Mutations in a minibinder against a Chloracidobacterium DUF302 protein

The starting design is a 67-residue, three-helix minibinder that lies across a loop and neighboring strands of a DUF302 domain-containing protein from Chloracidobacterium. All structures and binding outcomes here are computational predictions, plausible estimates rather than measured results.

Target: MKCLLFLLLTGSLGLFGGPAQTSAQTSAQAPASAPTPDRQQLRVWQGRYPHHDVRGPRGRVQKISFFKLPALRKPLAEMLGEDFLDGVEQGNYLEEPIELFGDYLLVRLYPNLRRIEDEHRLIIVVPLEGTALHAVYYQEVVGADGQRDIQTDWRHSFGTSLDDLPESLKTRLATIMGLP

Starting design: MNKYEIEFEEIKEKLYNNPPKNREEALKYLTEAAEILKELVANGPPEKKKYYARLYESVLRKIKYFA

Computed backbone of the complex, before any changes:
């Protein structure tokens, strides 16, 4: 199921208020304008591609992009650059289904593999709550003499640092990128 | 010319001209390349052993990334 409509609906309404009914069965019916925790809005992206299509109630296909979510677009552009996001929207990267690791979404992007000697990887780290974005860019080139030229570039949103990430997450990121 | 060097050059040319469009295609290319590079490290030209060994390690890391 395409998830933009579900994300925009952010379907949980607060169930507290006197004797709350067992309205857990009604959790997903909130309209798109209802205030909801950011955690619920982002969590539904687990297992979905960053780009996918959603068929609306009138049968129109709407193209959905994780990178255009209102809470994310500007912070991502500030951290990664507008040219990068334009490239992502143009399909210049292989995408993986978004992974949930603890309280973080891991968005994995790989440039189209064109040369076996080159390696570019990007992992964007989006917390389920809060605004502290991180990214890890990995680049490797193996020269004809067998020399590895390796560069890792860590980025983060303003006012945050790499030390804010749990050690288990940093270990997961290193494993994903094949770093020691 | 070593048979595996020819096969490796053929994979590189195919990859350059028709890059994979999804994770499954990338894994297929990388898996095939890994098998060829393993043979090149073991039985290829001695003067290129370091080069092919580094490529093999890089390909294994790429497989982990896409897996």
């Amino acid at each position: 199921m395409k998830c933009l409509l579900f994300l925009l609906l952010t379907g949980s309404l607060g169930l507290f208020g006197g004797p709350a009914q067992t309205s857990a069965q009604t959790s997903a019916q909130a309209p798109a304008s209802a205030p909801t925790p950011d955690r619920q809005q982002l969590r539904v992206w687990q297992g979905r591609y960053p780009h996918h299509d959603v068929r609306g109630p009138r049968g129109r296909v709407q193209k959905i992009s994780f990178f255009k979510l209102p809470a994310l677009r500007k912070p991502l552009a500030e951290m990664l650059g507008e040219d990068f996001l334009d490239g992502v929207e143009q399909g210049n990267y292989l995408e993986e289904p978004i992974e949930l690791f603890g309280d973080y979404l891991l968005v994995r992007l790989y440039p189209n593999l064109r040369r076996i000697e080159d390696e570019h990887r990007l992992i964007i780290v989006v917390p389920l709550e809060g605004t502290a974005l991180h990214a890890v860019y990995y680049q490797e080139v193996v020269g004809a003499d067998g020399q590895r030229d390796i560069q890792t570039d860590w980025r983060h949103s303003f006012g945050t640092s790499l030390d804010d990430l749990p050690e288990s997450l940093k270990t997961r990121l290193a494993t994903i990128m094949g770093l020691p | 010319m070593n048979k595996y060097e020819i096969e490796f050059e053929e994979i590189k040319e195919k990859l350059y001209n028709n890059p994979p469009k999804n994770r499954e295609e990338a894994l297929k290319y990388l898996t095939e390349a890994a098998e060829i590079l393993k043979e090149l490290v073991a039985n290829g030209p001695p003067e290129k052993k370091k080069y092919y060994a580094r490529l093999y390690e890089s390909v294994l890391r790429k497989i982990k990334y896409f897996a």

The binder's first helix runs along the target loop carrying Leu113, Arg114, Ile116 and Glu117. Its second helix reaches target Glu96 and Leu113, and its third stretches from around target Val142 to Leu94 and Tyr110. All mutations are in the binder, and each design is built on and compared with the current lead, initially this one.

The first design combines Lys12Arg, Tyr16Lys and Tyr29Asp. Lys12 touches target Ile116 and pairs with Glu117, Tyr16 rests against target Arg114 and hydrogen-bonds to it through the backbone, and Tyr29 has no steady contact. The calculation favors the combination, which becomes the current lead. The salt bridge and backbone bond survive, and binder Tyr51 gains a hydrogen bond to target Glu117, but no mutation can be credited alone.

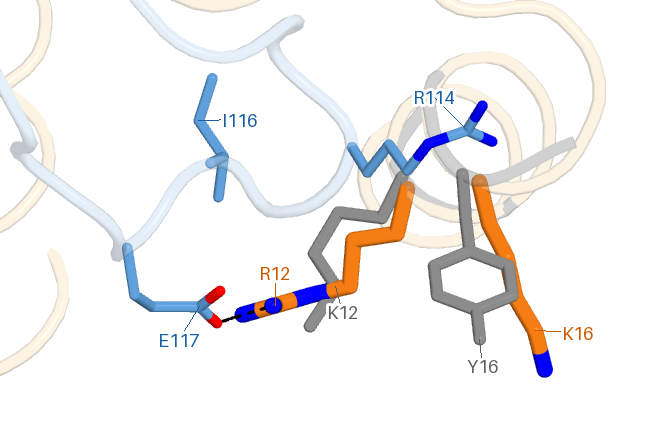
Lys12Arg and Tyr16Lys near target Arg114, Ile116 and Glu117, with old side chains gray, new ones orange and target residues blue. Each close-up shows one of several predicted models, with close polar atoms joined by dashes; the text goes by what most predictions agree on, which may be fewer bonds.

Glu7Met and Asn22His alter a residue with no steady contact and a loop residue that grazes target Leu94. The pair is expected to help and is carried forward. Met7 stays off the target, while His22 meets target Tyr49 and binder Lys21 forms a backbone hydrogen bond with target Glu95. A better-anchored loop may explain the gain.

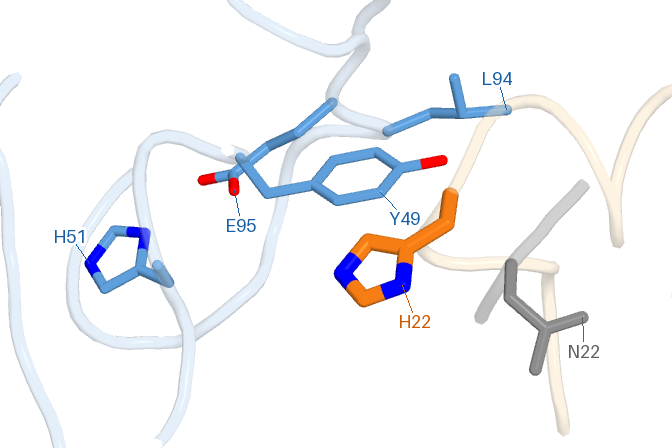
Asn22His with target Tyr49, His51, Leu94 and Glu95.

Phe8Leu shrinks a side chain that lies against target Ile116. Predicted binding is about the same, and the current lead stays. Leu8 only brushes Ile116, but binder Arg12 now meets it, perhaps compensating.

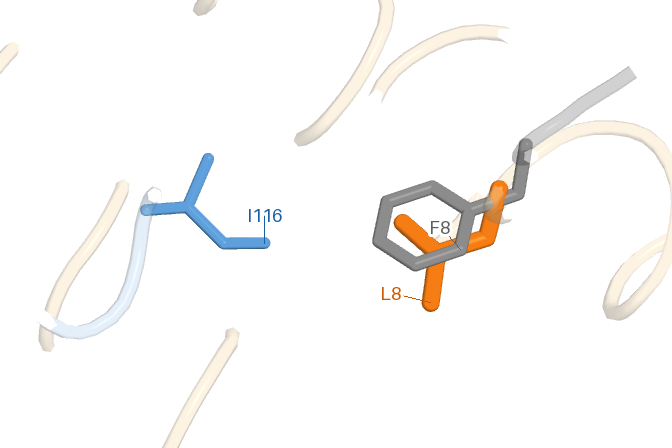
Phe8Leu beside target Ile116.

Ser58Asn and Lys62Arg change the third helix. Both original residues hydrogen-bond to the backbone of target Ile116; Lys62 also bonds to the backbone of target Asp118 and pairs with Glu119. This design is less likely to bind, by the model, and is dropped. Asn58 makes only glancing contacts, and Arg62 bonds instead to the backbone of target Pro111 and Arg115. The original residues may fit the loop's carbonyls better.

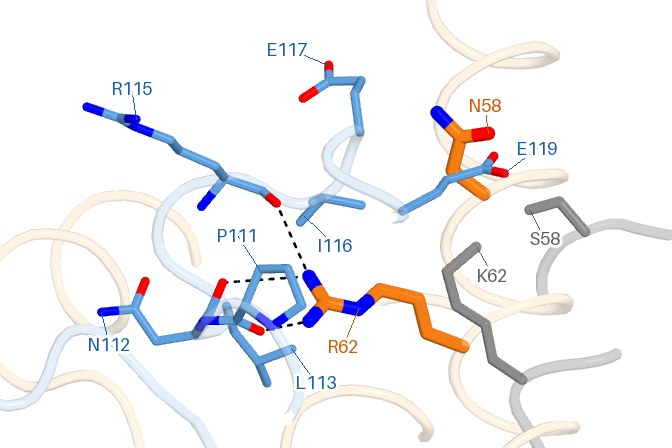
Ser58Asn and Lys62Arg among target Pro111, Arg115, Ile116 and Glu119.

Lys16Glu reverses a charge where the binder's backbone bonds to target Arg114, and Glu24Asp shortens a residue grazing target Tyr49. The calculation shows no clear preference, so neither is kept. Glu16 forms a salt bridge with Arg114, but those from binder Arg12 and Arg61 to target Glu117 and Glu140 disappear, possibly offsetting it.

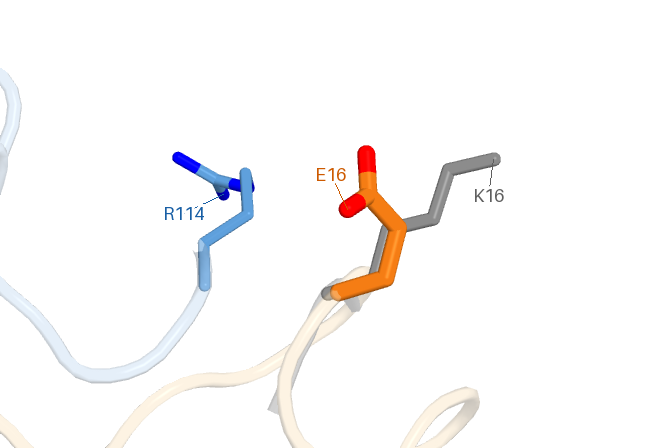
Lys16Glu beside target Arg114.

Leu15Trp enlarges a residue in light contact with target Leu113, Arg114 and Ile116. It is expected to hurt and is not adopted. Trp15 bonds to the Leu113 backbone and touches Ile116, but binder Lys16, Pro19 and Pro20 lose contacts with that loop. The bulky indole probably displaces its neighbors.

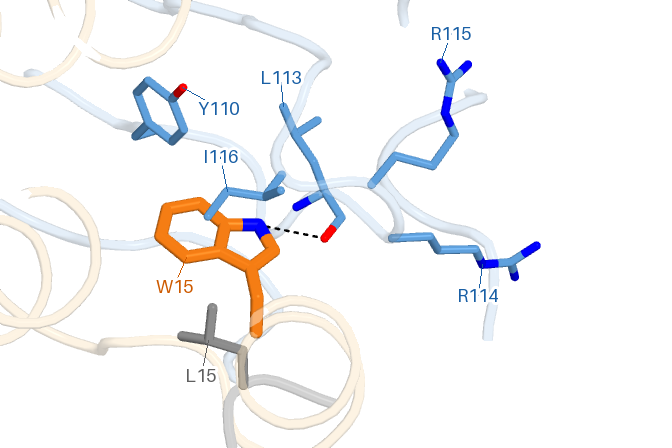
Leu15Trp with target Leu113, Arg114 and Ile116.

Leu15Val and Pro20Ala shrink the same leucine and a proline that sits against target Leu94 and Leu113. The calculation strongly disfavors the pair, which is discarded. The model cannot place this binder reliably; lost nonpolar surface or a floppier loop could be responsible.

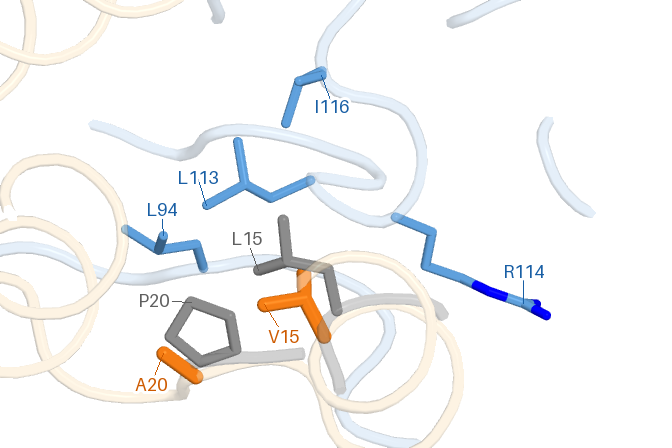
Leu15Val and Pro20Ala, overlaid on the current lead's pose, near target Leu94, Leu113 and Ile116.

Arg23Lys, Lys62Leu and Tyr65Trp come together. Arg23 pairs with target Glu96 and bonds to Tyr49 and Glu95, Lys62 holds the target loop's backbone, and Tyr65 lies against target Arg108, Tyr110, Arg121 and Ile176. Binding is predicted to be far weaker, and the current lead stands. No trustworthy pose emerges. Leucine cannot supply lysine's side-chain hydrogen bonds, though its share of the loss is unknown.

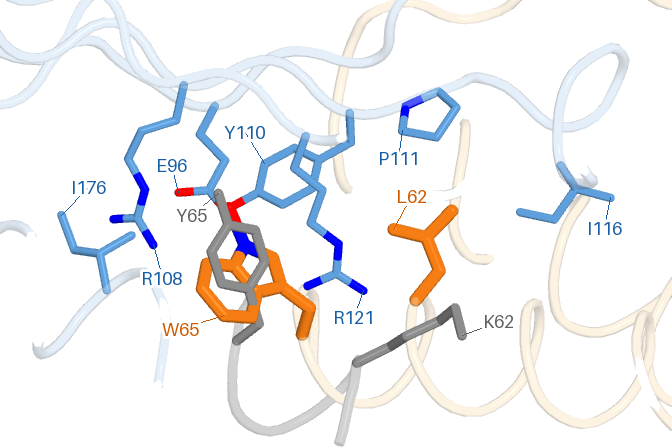
Lys62Leu and Tyr65Trp near target Tyr110, Ile116 and Arg121.

Lys16Arg and His22Ser change the residues that meet target Arg114 and Tyr49, respectively. The model rates this design less likely to bind, and it is set aside. Arg16 keeps the backbone bond, but the pose shifts, Ser22 leaves Tyr49, and binder Lys21 loses its bond to target Glu95. This again suggests that anchoring the binder's loop matters.

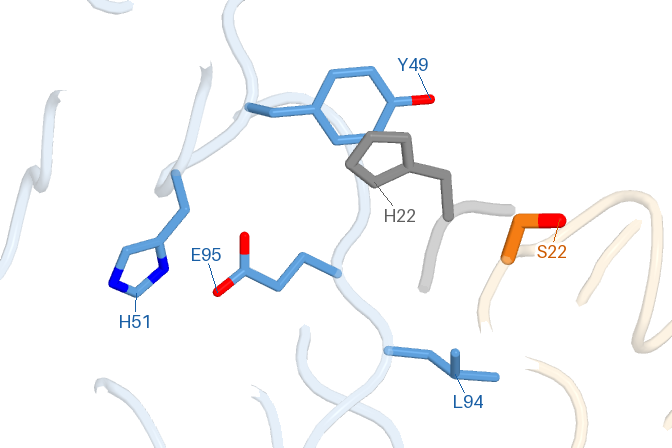
His22Ser with target Tyr49, His51, Leu94 and Glu95.

Arg23Pro removes the arginine paired with target Glu96, while Ser58Thr adds a methyl group to the serine bonded to the backbone of target Ile116. The design is predicted to bind more tightly and becomes the current lead. Pro23 nestles against target Leu94 and Glu96, Thr58 rests on target Glu119, and binder Arg61 switches from target Glu140 to Glu119. Proline suits the start of a helix, so rigidity and close fit may outweigh the lost polar bonds.

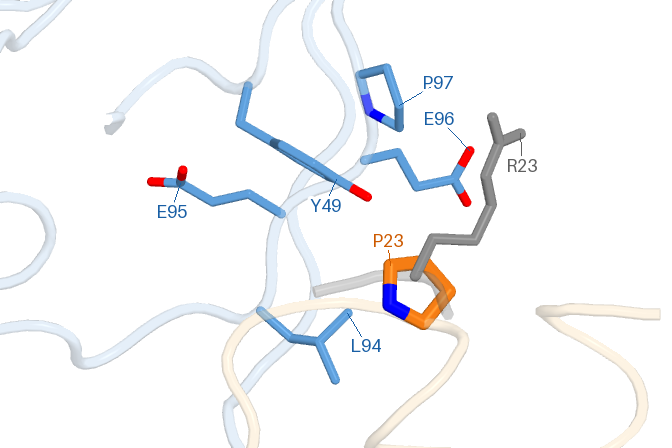
Arg23Pro with target Tyr49, Leu94, Glu95 and Glu96.

Leu30Val and Leu55Ile swap leucines touching target Leu113 and Glu117, respectively. Little change in binding is expected, and both leucines stay. Val30 still reaches Leu113, while Ile55 skims target Ile116 and Glu117, suggesting some latitude in aliphatic shape.

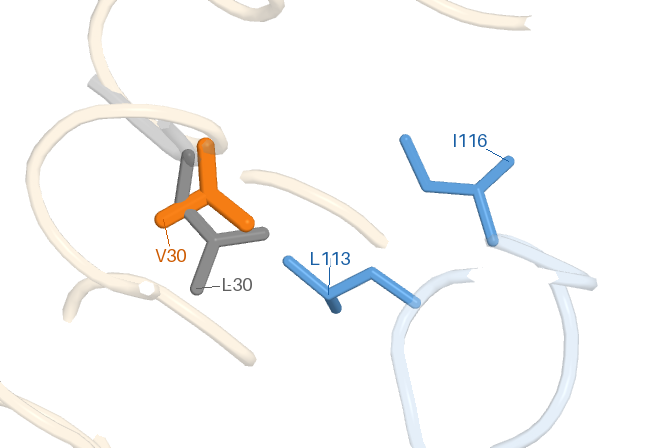
Leu30Val near target Leu113 and Ile116.

Ala33Phe puts an aromatic ring at a second-helix position with no steady target contact. The calculation favors it, making this the current lead. Phe33 reaches target Ile116, as binder Leu55 now does, although Arg12 loses its salt bridge to target Glu117. Burying the isoleucine more fully is the likely benefit of this single mutation.

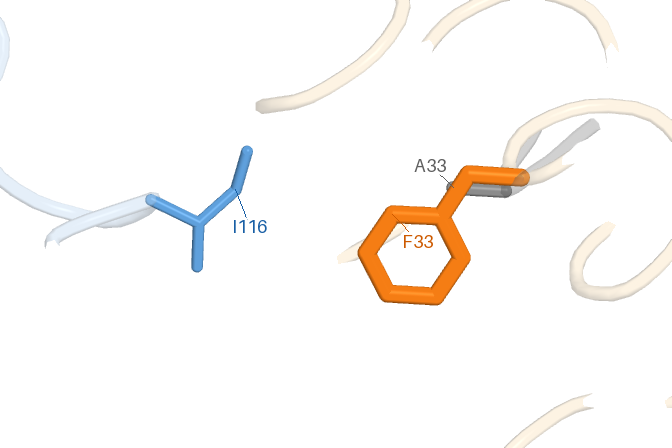
Ala33Phe beside target Ile116.

Pro20Trp and His22Tyr, in the binder's loop, are combined with Phe66Val in its third helix. Pro20 touches target Leu113, His22 meets target Tyr49, and Phe66 covers target Leu94 and Tyr110. The design is far less likely to bind, by the model, and is dropped. Its placement is uncertain, so a crowded loop cannot be distinguished from lost aromatic contact.

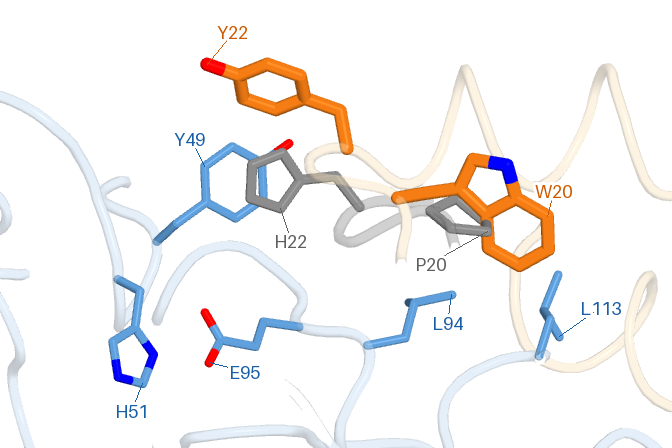
Pro20Trp and His22Tyr, overlaid on the current lead's pose, near target Tyr49, Leu94 and Leu113.

His22Ser, Pro23Arg and Lys62Arg replace the histidine on target Tyr49, the proline on target Leu94 and Glu96, and the lysine bonded to the backbone of target Ile116 and Asp118. They are expected to hurt greatly and are not kept. Arg23 restores the Glu96 salt bridge and Arg62 retains the backbone bonds, but the Tyr49 contact goes, as do those of binder Lys21 with target Glu95 and binder Ala26 with Leu94. Loosening around the binder's loop may contribute, though the contacts do not fully explain so large a drop.

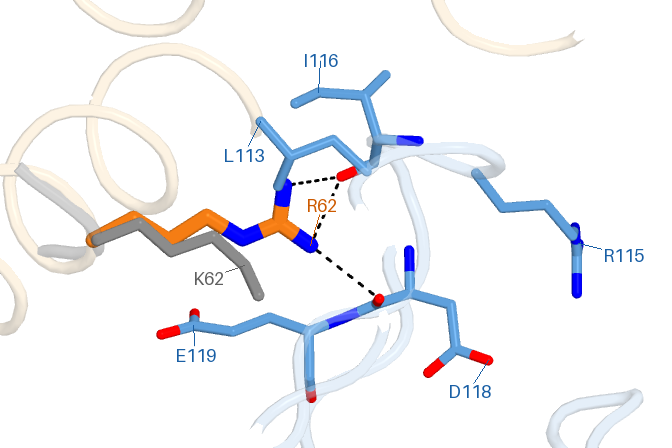
Lys62Arg with target Ile116, Asp118 and Glu119.

Thr58Trp, Tyr65Thr and Phe66Leu enlarge the residue on target Glu119 and remove the rings lying against target Leu94, Tyr110 and Arg121. Much weaker binding is predicted, leaving the current lead in place. No dependable pose is found; crowding by tryptophan and loss of the rings are both plausible causes.

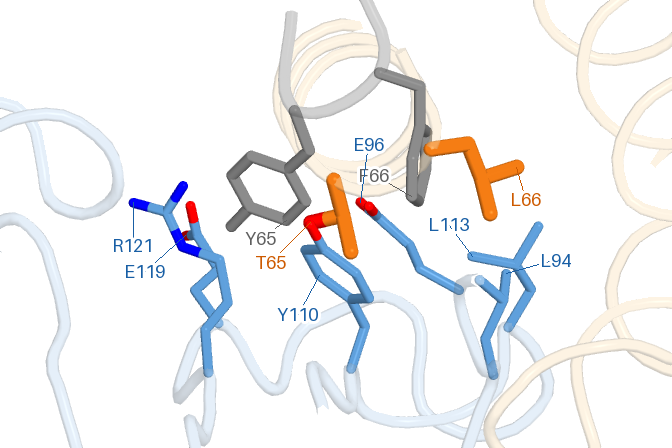
Tyr65Thr and Phe66Leu, overlaid on the current lead's pose, near target Leu94, Tyr110 and Arg121.

Arg12Leu replaces a residue that now only grazes target Ile116. The calculation is essentially indifferent, and arginine stays. Leu12 makes no steady contact, consistent with this position now being peripheral.

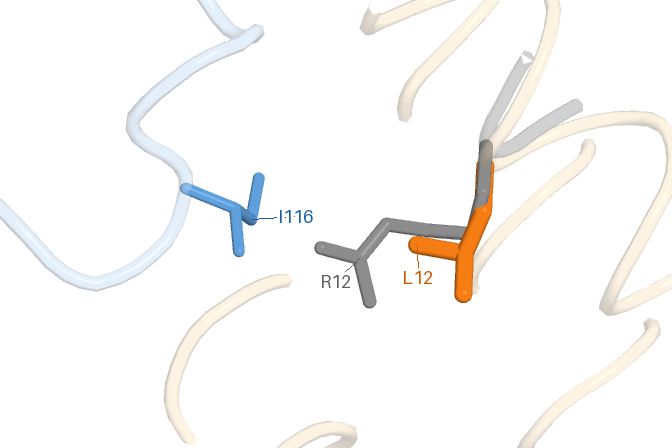
Arg12Leu near target Ile116.

Pro20Met, Lys62Arg and Phe66Tyr alter the contacts with target Leu113, the Ile116 and Asp118 backbone, and Leu94 and Tyr110, respectively. This design is heavily disfavored by the calculation and is discarded. It has no reliable pose to explain the loss, but each position was also changed in earlier disfavored combinations.

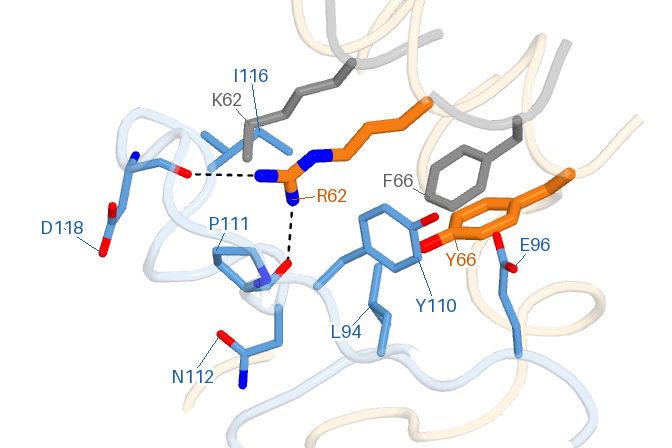
Lys62Arg and Phe66Tyr near target Leu94, Tyr110, Ile116 and Asp118.

The best design overall carries Glu7Met, Lys12Arg, Tyr16Lys, Asn22His, Arg23Pro, Tyr29Asp, Ala33Phe and Ser58Thr. Its interface is confidently modelled, and it is far more likely to bind than the start, by the model.

Final design: MNKYEIMFEEIREKLKNNPPKHPEEALKDLTEFAEILKELVANGPPEKKKYYARLYETVLRKIKYFA

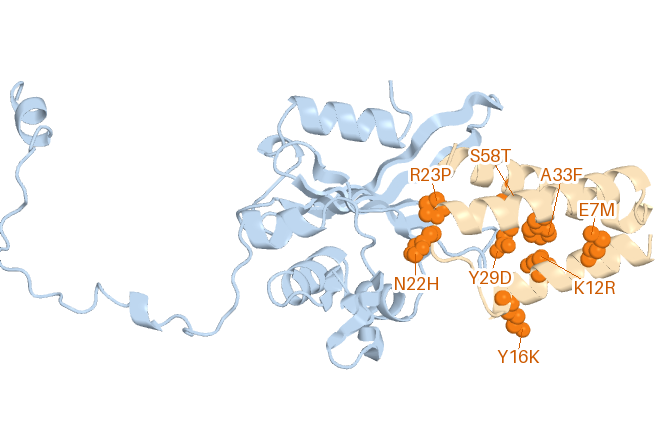
The final complex, with the target pale blue, the binder pale orange and side chains that differ from the start as orange spheres.

The predictions favor a binder that wraps the target loop in nonpolar side chains: Leu15, Pro20 and Leu30 around target Leu113, and Phe33, Leu55 and Val59 around target Ile116. Beside the target's strands, they favor a histidine at 22 against target Tyr49, a backbone bond from Lys21 to target Glu95, a compact proline at 23, and aromatic rings at 65 and 66 over target Tyr110, Arg121 and Leu94. Lys62 supplies hydrogen bonds to the target loop's backbone, with a small threonine at 58 nearby and Arg54 and Arg61 meeting target Glu117 and Glu119.

The calculations argue against tryptophan at binder position 15 and against replacing Pro20, His22, Lys62, Tyr65 or Phe66, although those five were replaced only in combinations. An added salt bridge does not by itself assure better predicted binding; the clearest single gain comes from covering target Ile116.